# Shaping a minibinder against a CcmL/EutN shell protein

The surface this binder covers is a patch of β-strands bordered by a short helix and its adjoining loops. It mixes nonpolar side chains, mostly isoleucine, methionine and valine, with several acidic ones. It belongs to the carboxysome shell and ethanolamine utilization microcompartment protein CcmL/EutN from an unclassified Psychrobacillus.

Target sequence: MSQAIGMIETIGLVGSIEAADAMIKSANVTLIKQEMIDGGIVTVIVQGDVGAVQAAVEAGQDAAKRVGQLLGAHVIPRPDHSVYDMIEPLDYNKQVESETPPKPLRTKAVKPIEPPSTDS

Starting binder sequence: SAEDKRAITKFVIEALKMVYNINVIEETKRRGGPGAREKIRRAARMYEEARRKALAAFRKIKNPRKKRLAAEMLERLEARMEEAERMPIAQ

This is the structural model for those sequences.
């Protein structure tokens, strides 16, 4: 099932928080990003099926207008397929594939480096 | 890095605006009607602004895989815009 993207742009963080809250409460969408760009403009990005995203963006617009200033709202029903590889949990799930264990526990194996004798 | 992740996120935001405005151009040309030309010109302007910002963010991306994906996406979107520009406006 292809996922749609919804975006709301506000001036100021308060409007973006209210918009994001309204979007999540009004429809079955996932908040992907909330990012401040240029001069206090905040962009909220949600993902879900097209109907849910349309409802979320409508609710988010109303919330943003009531609390702050809405700059824009966008619904993209079928975004370019690369968007999912660049936005969706690439920060989390793709990093897991590296499987480099964080060295939270590195035993002090480095220190007991008396190389064992090879004649044994 | 945080800086690289920010550049990637900004690129995607602006690329999505490119997609949005291409969609507006295509739909407006298919529907036609009064004000279609003005709506198309506005969407084309918004597309170009988003494209400039996407390109600026693209230049800051350092992750090679993400940079390649972004370059390919830009190429596809620019080709799609050229096709949209060539569509006739319905009457």
């Amino acid at each position: 099932m292809s996922q749609a993207i919804g975006m709301i742009e506000t001036i100021g963080l308060v409007g973006s928080i209210e918009a994001a809250d309204a979007m999540i409460k009004s429809a079955n969408v996932t908040l992907i990003k909330q990012e401040m760009i240029d001069g206090g403009i905040v962009t909220v990005i949600v993902q879900g099926d097209v109907g849910a995203v349309q409802a979320a963006v409508e609710a988010g617009q109303d919330a943003a207008k009531r609390v702050g200033q809405l700059l824009g709202a966008h619904v993209i029903p079928r975004p370019d397929h690369s968007v999912y590889d660049m936005i969706e949990p690439l920060d989390y799930n793709k990093q897991v594939e590296s499987e480099t264990p964080p060295k939270p526990l590195r035993t002090k194996a480095v220190k007991p480096i008396e190389p064992p004798s090879t004649d044994s | 890095s945080a800086e690289d992740k920010r550049a990637i996120t900004k690129f995607v935001i602006e690329a999505l605006k490119m997609v949005y405005n291409i969609n507006v151009i295509e739909e407006t040309k298919r529907r036609g009607g009064p004000g279609a030309r003005e709506k198309i010109r506005r969407a084309a302007r918004m597309y170009e602004e988003a494209r400039r910002k996407a390109l600026a963010a693209f230049r800051k991306i350092k992750n090679p895989r993400k940079k390649r994906l972004a370059a390919e996406m830009l190429e596809r979107l620019e080709a799609r815009m050229e096709e949209a520009e060539r569509m006739p406006i319905a009457q």

The binder is a 91-residue helical protein that meets the target with its first and third helices. Each design below adds mutations to the best design so far, called the incumbent, and is compared with it. All structures and changes in binding are computed, and none has been checked by experiment.

## 1. R6S and F11L

If R6S and F11L were made together, binding would probably improve. Both lie in the binder's first helix. Arg6 only grazes the target's Glu35, and serine makes no lasting contact, while Leu11 loses most of Phe11's contact with target Met86. Elsewhere, binder Ala15, Lys17 and Leu77 gain contacts with target Val83, Met7 and Asp80, respectively, as some third-helix contacts lapse. The benefit may come from this resettling, but neither mutation can be credited alone. This design becomes the incumbent.

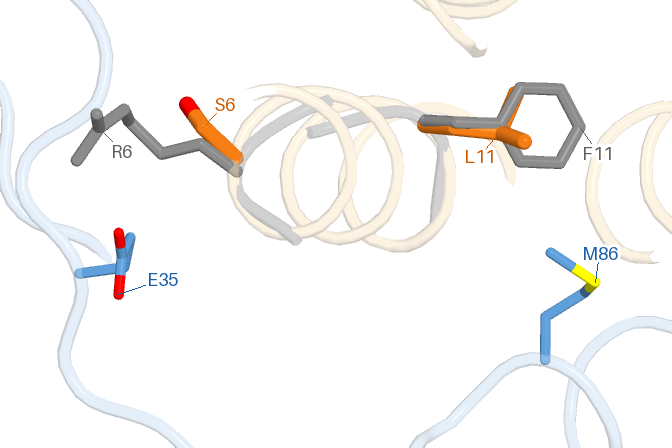
R6S and F11L near target Glu35 and Met86, with old side chains in gray, new ones in orange and target residues in blue. These views use one predicted model apiece and draw its polar contacts as dashes; the text goes by what most predictions agree on, which may be fewer bonds.

## 2. K17V

Once K17V is in the sequence, predicted affinity is far lower. Lys17, in the binder's first helix, lies against target Met7 and His74 and forms a salt bridge with target Glu9. Valine is short, uncharged and less suited to a helix, which may explain why the variant cannot be placed reliably. The incumbent stays.

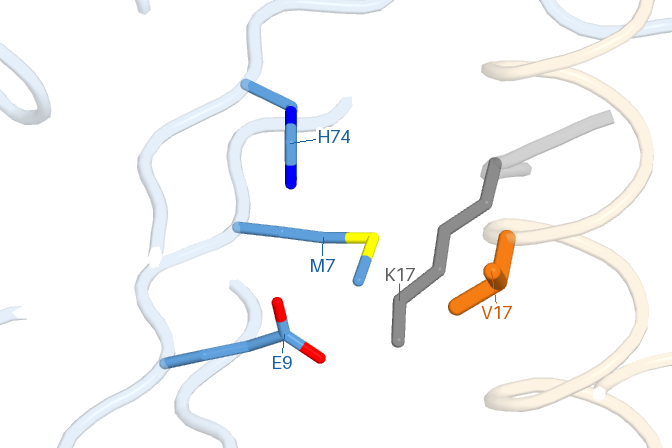
K17V with target Met7, Glu9 and His74.

## 3. K5H and A70D

With K5H and A70D, the binder is predicted to bind far more weakly than the incumbent, and its position becomes uncertain. Binder Lys5 has no persistent target contact, and Ala70, in the third helix, only brushes target Met86. A carboxylate beside that methionine could be costly, but such sparse contacts do not settle the cause. Both mutations are dropped.

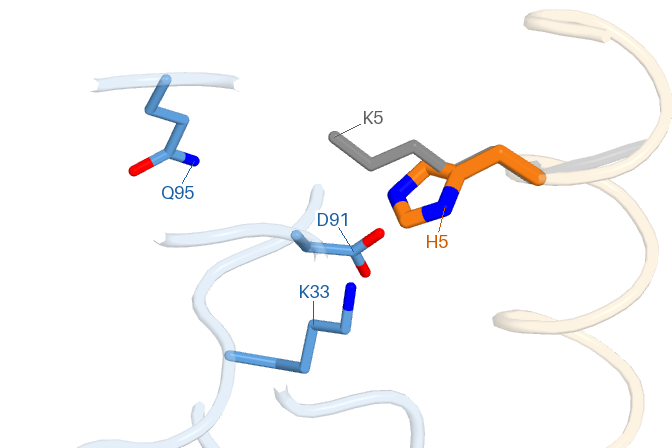
K5H, laid onto the earlier design's pose, with target Lys33, Asp91 and Gln95.

## 4. V19E

The predicted outcome for V19E, relative to the incumbent, is a gain. Val19, in the binder's first helix, sits loosely near target Ile76, Asp80 and Val83. Glutamate rests against target Ile76 and Pro79 and hydrogen-bonds to the backbone of Asp80. An acid can suit an acidic neighborhood when it has a backbone NH to pair with, which is probably the case here.

Binder Arg76 also regains a salt bridge with target Asp80 and meets His81, while binder Ala15, Leu77 and Arg80 lose contacts. V19E is carried forward.

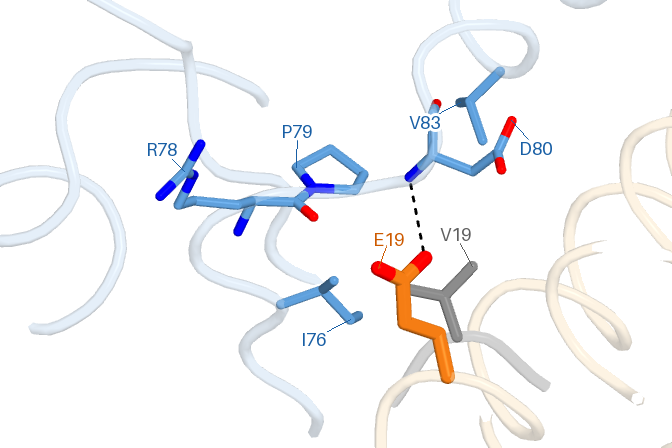
V19E with target Ile76, Arg78, Pro79, Asp80 and Val83.

## 5. I13R and R76L

Within the binder, I13R and R76L together sharply decrease predicted affinity. Ile13, in the first helix, sits on the target's strand residues Ile37 and Thr43, while Arg76, in the third, engages target Asp80 and His81. The pair puts a charge on a largely nonpolar patch and removes one from a salt bridge. Either could explain the lack of a dependable pose, and neither is kept.

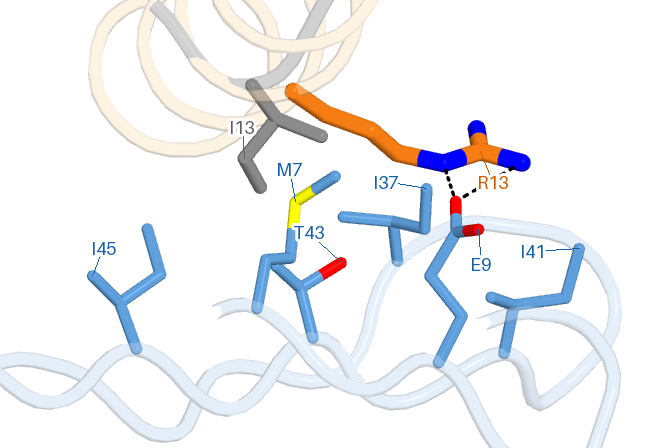
I13R with target Met7, Glu9, Ile37, Ile41, Thr43 and Ile45.

## 6. R76K

If R76K were made, binding would probably be severely compromised. Lysine keeps the salt bridge to target Asp80 but loses the contact with His81, and binder Thr9 picks up target Lys33. Charge alone seems insufficient here, perhaps because arginine's flat guanidinium group offers more surface and more hydrogen-bond donors. The incumbent keeps Arg76.

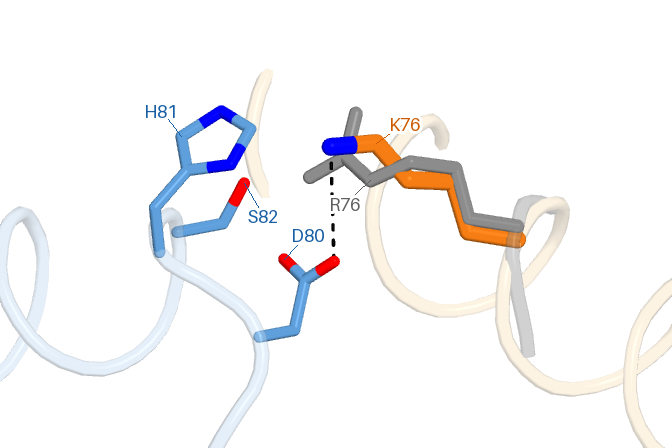
R76K with target Asp80, His81 and Ser82.

## 7. K5L and L16Q

Once K5L and L16Q are in place, affinity is expected to be much lower. Leu16, in the binder's first helix, nestles among target Ile5, Met7, Ile76 and Val83. Glutamine keeps only Ile76 of these and hydrogen-bonds to the backbone of target Val75. Binder position 5, formerly just grazing target Asp91, now meets Lys33 and Glu35.

The pose shifts, and despite new contacts elsewhere, binder Thr9, Lys10 and Val12 leave target Glu35, Ile37 and Met86. A polar amide in the hydrophobic pocket is a plausible cause, though it is not isolated. The incumbent stands.

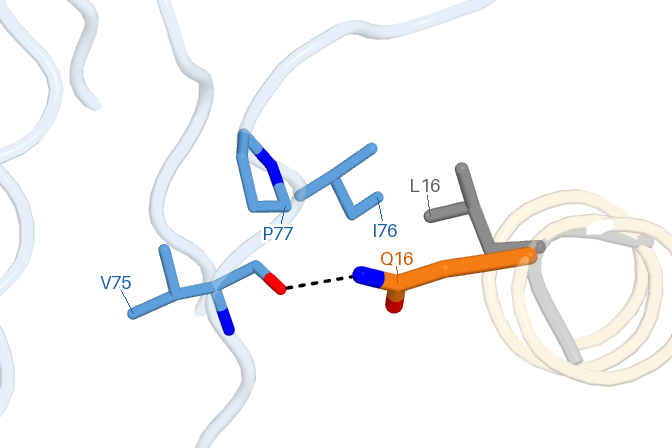
L16Q, with the old binder laid onto the new pose, beside target Val75, Ile76 and Pro77.

## 8. L16A and M73L

Carrying L16A and M73L, the binder is predicted to bind much more weakly, with no trustworthy pose. Alanine is too small to fill Leu16's pocket. Binder Met73, in the third helix, lies along target Ser82, Val83 and Met86, where a branched leucine may fit less well. Their shares of the loss cannot be separated, and both are discarded.

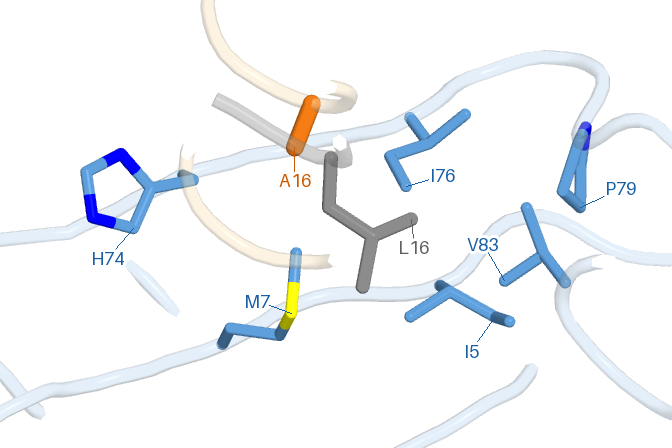
L16A with target Ile5, Met7, His74, Ile76, Pro79 and Val83.

## 9. A70W and R76Y

For A70W with R76Y, the computed outcome is a large loss. Tryptophan adds bulk where binder Ala70 only skims target Met86, and tyrosine cannot reproduce binder Arg76's salt bridge to target Asp80. Crowding, lost charge or both may be why no convincing complex emerges. The incumbent is unchanged.

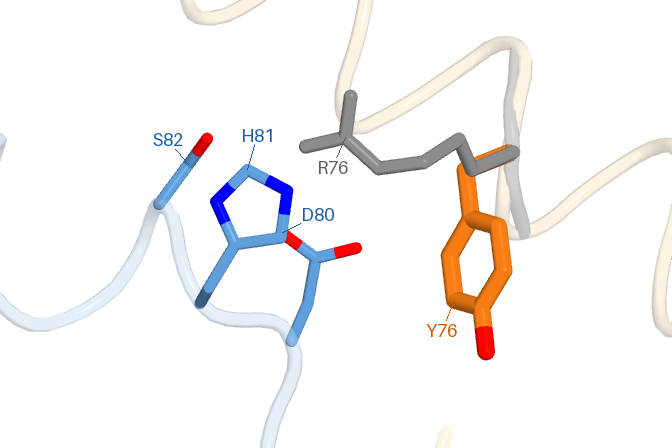
R76Y, laid onto the earlier design's pose, with target Asp80, His81 and Ser82.

## 10. V12I and E19W

In the binder's first helix, V12I and E19W greatly decrease predicted affinity and leave the binding geometry unresolved. Val12 fits against target Met86 and Ile87, where even an extra carbon might crowd. Tryptophan at 19 is bulky and cannot accept glutamate's hydrogen bond from the backbone of target Asp80. Either could be responsible, and neither is retained.

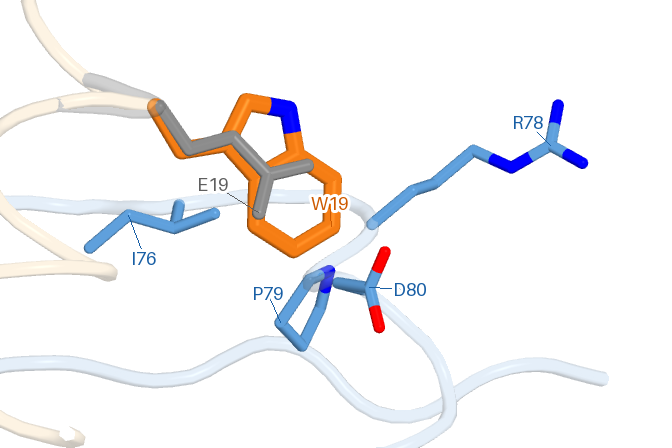
E19W, laid onto the earlier design's pose, with target Ile76, Arg78, Pro79 and Asp80.

## 11. Y20R and R76S

If Y20R and R76S were introduced, binding would probably suffer greatly. Arginine at binder position 20 preserves tyrosine's contact with target His74, although binder Lys17 loses its own. Ser76 hydrogen-bonds to target Asp80, giving up the salt bridge and the His81 contact. This fits a preference for arginine at 76, but Y20R may contribute too. The incumbent remains.

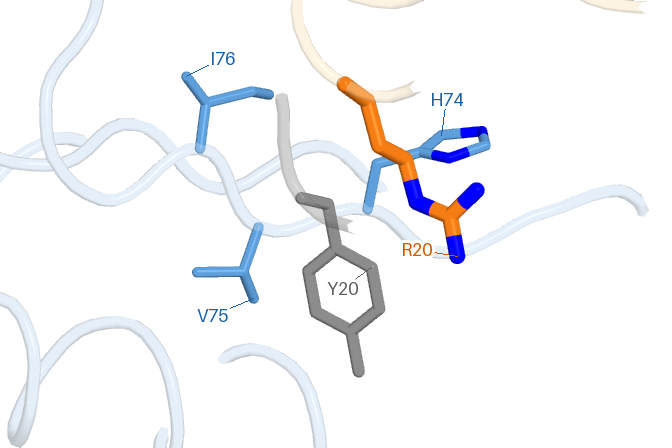
Y20R with target His74, Val75 and Ile76.

## 12. L16Q and K66Y

Once L16Q and K66Y are present, modelled affinity is far lower, and the binder has no well-defined position. Lys66, in the binder's third helix, makes only glancing contact with target Met86. Glutamine again replaces the leucine in the hydrophobic pocket, and a second loss with a different partner mutation strengthens the suspicion against it. Both are set aside.

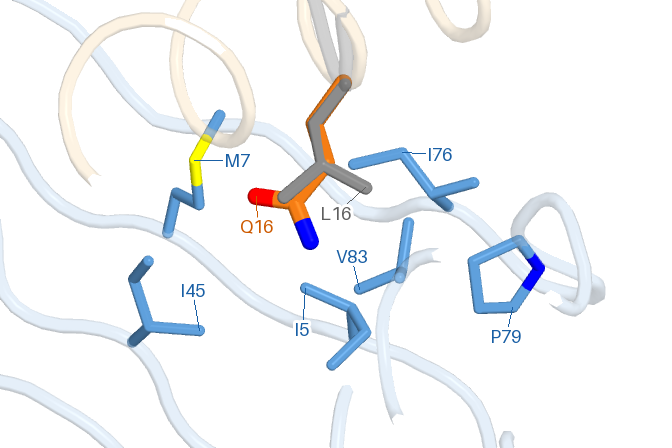
L16Q, laid onto the earlier design's pose, with target Ile5, Met7, Ile45, Ile76, Pro79 and Val83.

## 13. R76N

With R76N, the binder is predicted to bind more weakly than the incumbent. Asparagine trades the contacts with target Asp80 and His81 for a hydrogen bond to target Ser82. The loss is smaller than with lysine, which kept the salt bridge, and the contacts do not explain that order. Arg76 stays.

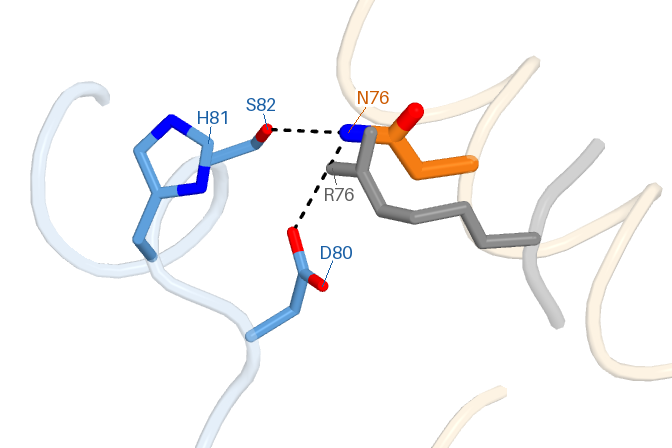
R76N with target Asp80, His81 and Ser82.

## 14. K5R and L11F

The expected outcome for K5R and L11F, against the incumbent, is a gain. Binder Arg5 has no stable target contact, whereas Phe11, the starting residue, restores packing against target Met86. Binder Lys66 gains a hydrogen bond to the Met86 backbone and Leu69 meets target Asp85, while Met73 leaves target Ser82.

Better enclosure of the methionine is a reasonable explanation, though K5R may play a part. It also suggests that design 1 improved despite F11L. This design becomes the incumbent.

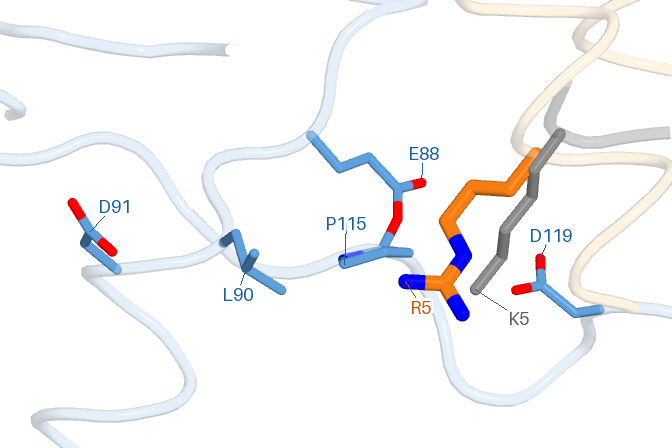
K5R with target Glu88, Leu90, Asp91, Pro115 and Asp119.

## 15. R5Q and L16A

Within the binder, R5Q and L16A decrease predicted affinity by a wide margin. Gln5 skims target Glu35, and binder Thr9 gains a hydrogen bond to it. Ala16 touches only target Met7, losing Ile5, Ile76 and Val83. The underfilled pocket is the likelier cause, consistent with every other replacement of Leu16. Neither mutation is kept.

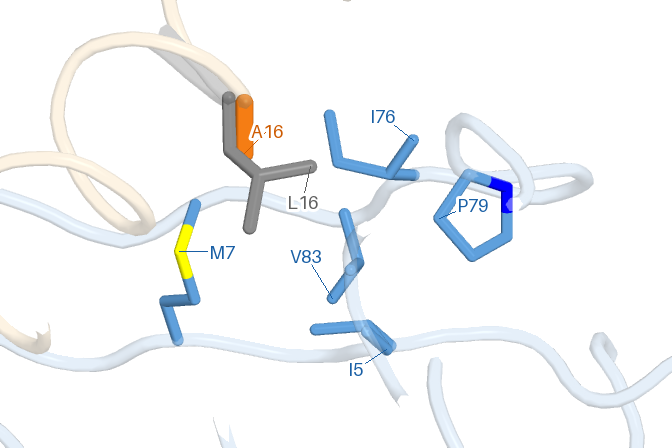
L16A with target Ile5, Met7, Ile76, Pro79 and Val83.

## 16. K17H and M73H

If K17H and M73H were made, binding would probably be compromised. Binder His17 hydrogen-bonds to target Glu9 in place of the salt bridge and swaps His74 for Met7. Binder His73 keeps target Asp80 and Met86 but loses Val83, and it hydrogen-bonds to Ser82 as binder Arg76 stops doing so. Binder Tyr20 gains target Ile76. The new contacts apparently do not repay the lost charge pairing and nonpolar packing, and the incumbent holds.

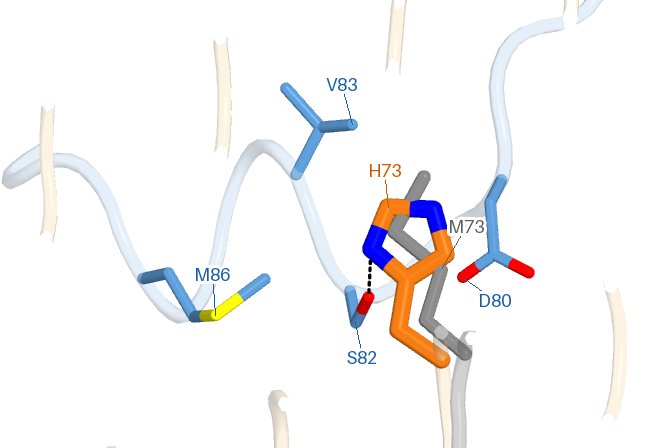
M73H with target Asp80, Ser82, Val83 and Met86.

## What this target wants from a binder

The best design overall is design 14, which differs from the start by K5R, R6S and V19E. It is predicted to bind far better than the starting binder, and its interface is modelled with confidence.

Final binder sequence: SAEDRSAITKFVIEALKMEYNINVIEETKRRGGPGAREKIRRAARMYEEARRKALAAFRKIKNPRKKRLAAEMLERLEARMEEAERMPIAQ

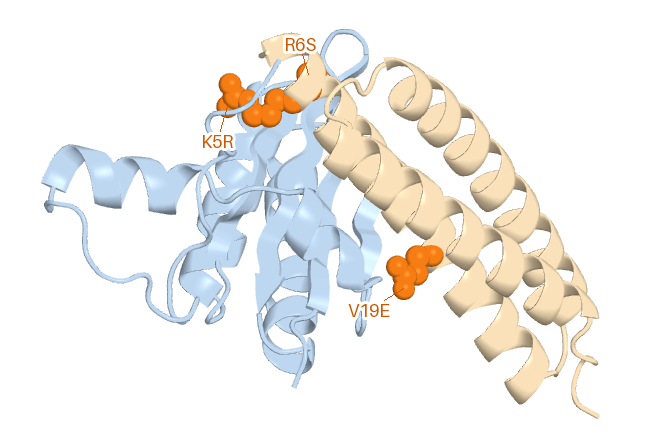
The final complex, with the target in pale blue, the binder in pale orange and side chains that differ from the start as orange spheres.

The predictions favor a hydrophobic center on the binder's first helix. Leu16 fills the pocket of target Ile5, Met7, Ile76 and Val83, and Ile13 covers target Thr43 and Ile45. Binder Ile8, Phe11 and Val12 surround target Met86, joined by Leu69 and Met73 from the third helix.

Around that center, they favor precisely matched polar groups: binder Lys17 for target Glu9, Glu19 for the backbone of target Asp80, and Arg76 for target Asp80, His81 and Ser82. These preferences rest on single mutations. Binder Lys10 also pairs with target Asp38, although it is never varied.

The predictions argue against small or polar residues at binder position 16, an uncharged residue at 17, and replacing Arg76, even with lysine. Charge at 13, bulk at 12 or 19, substitutes for Met73, and acidic or large residues at 70 also look unfavorable, but that evidence comes only from paired mutations.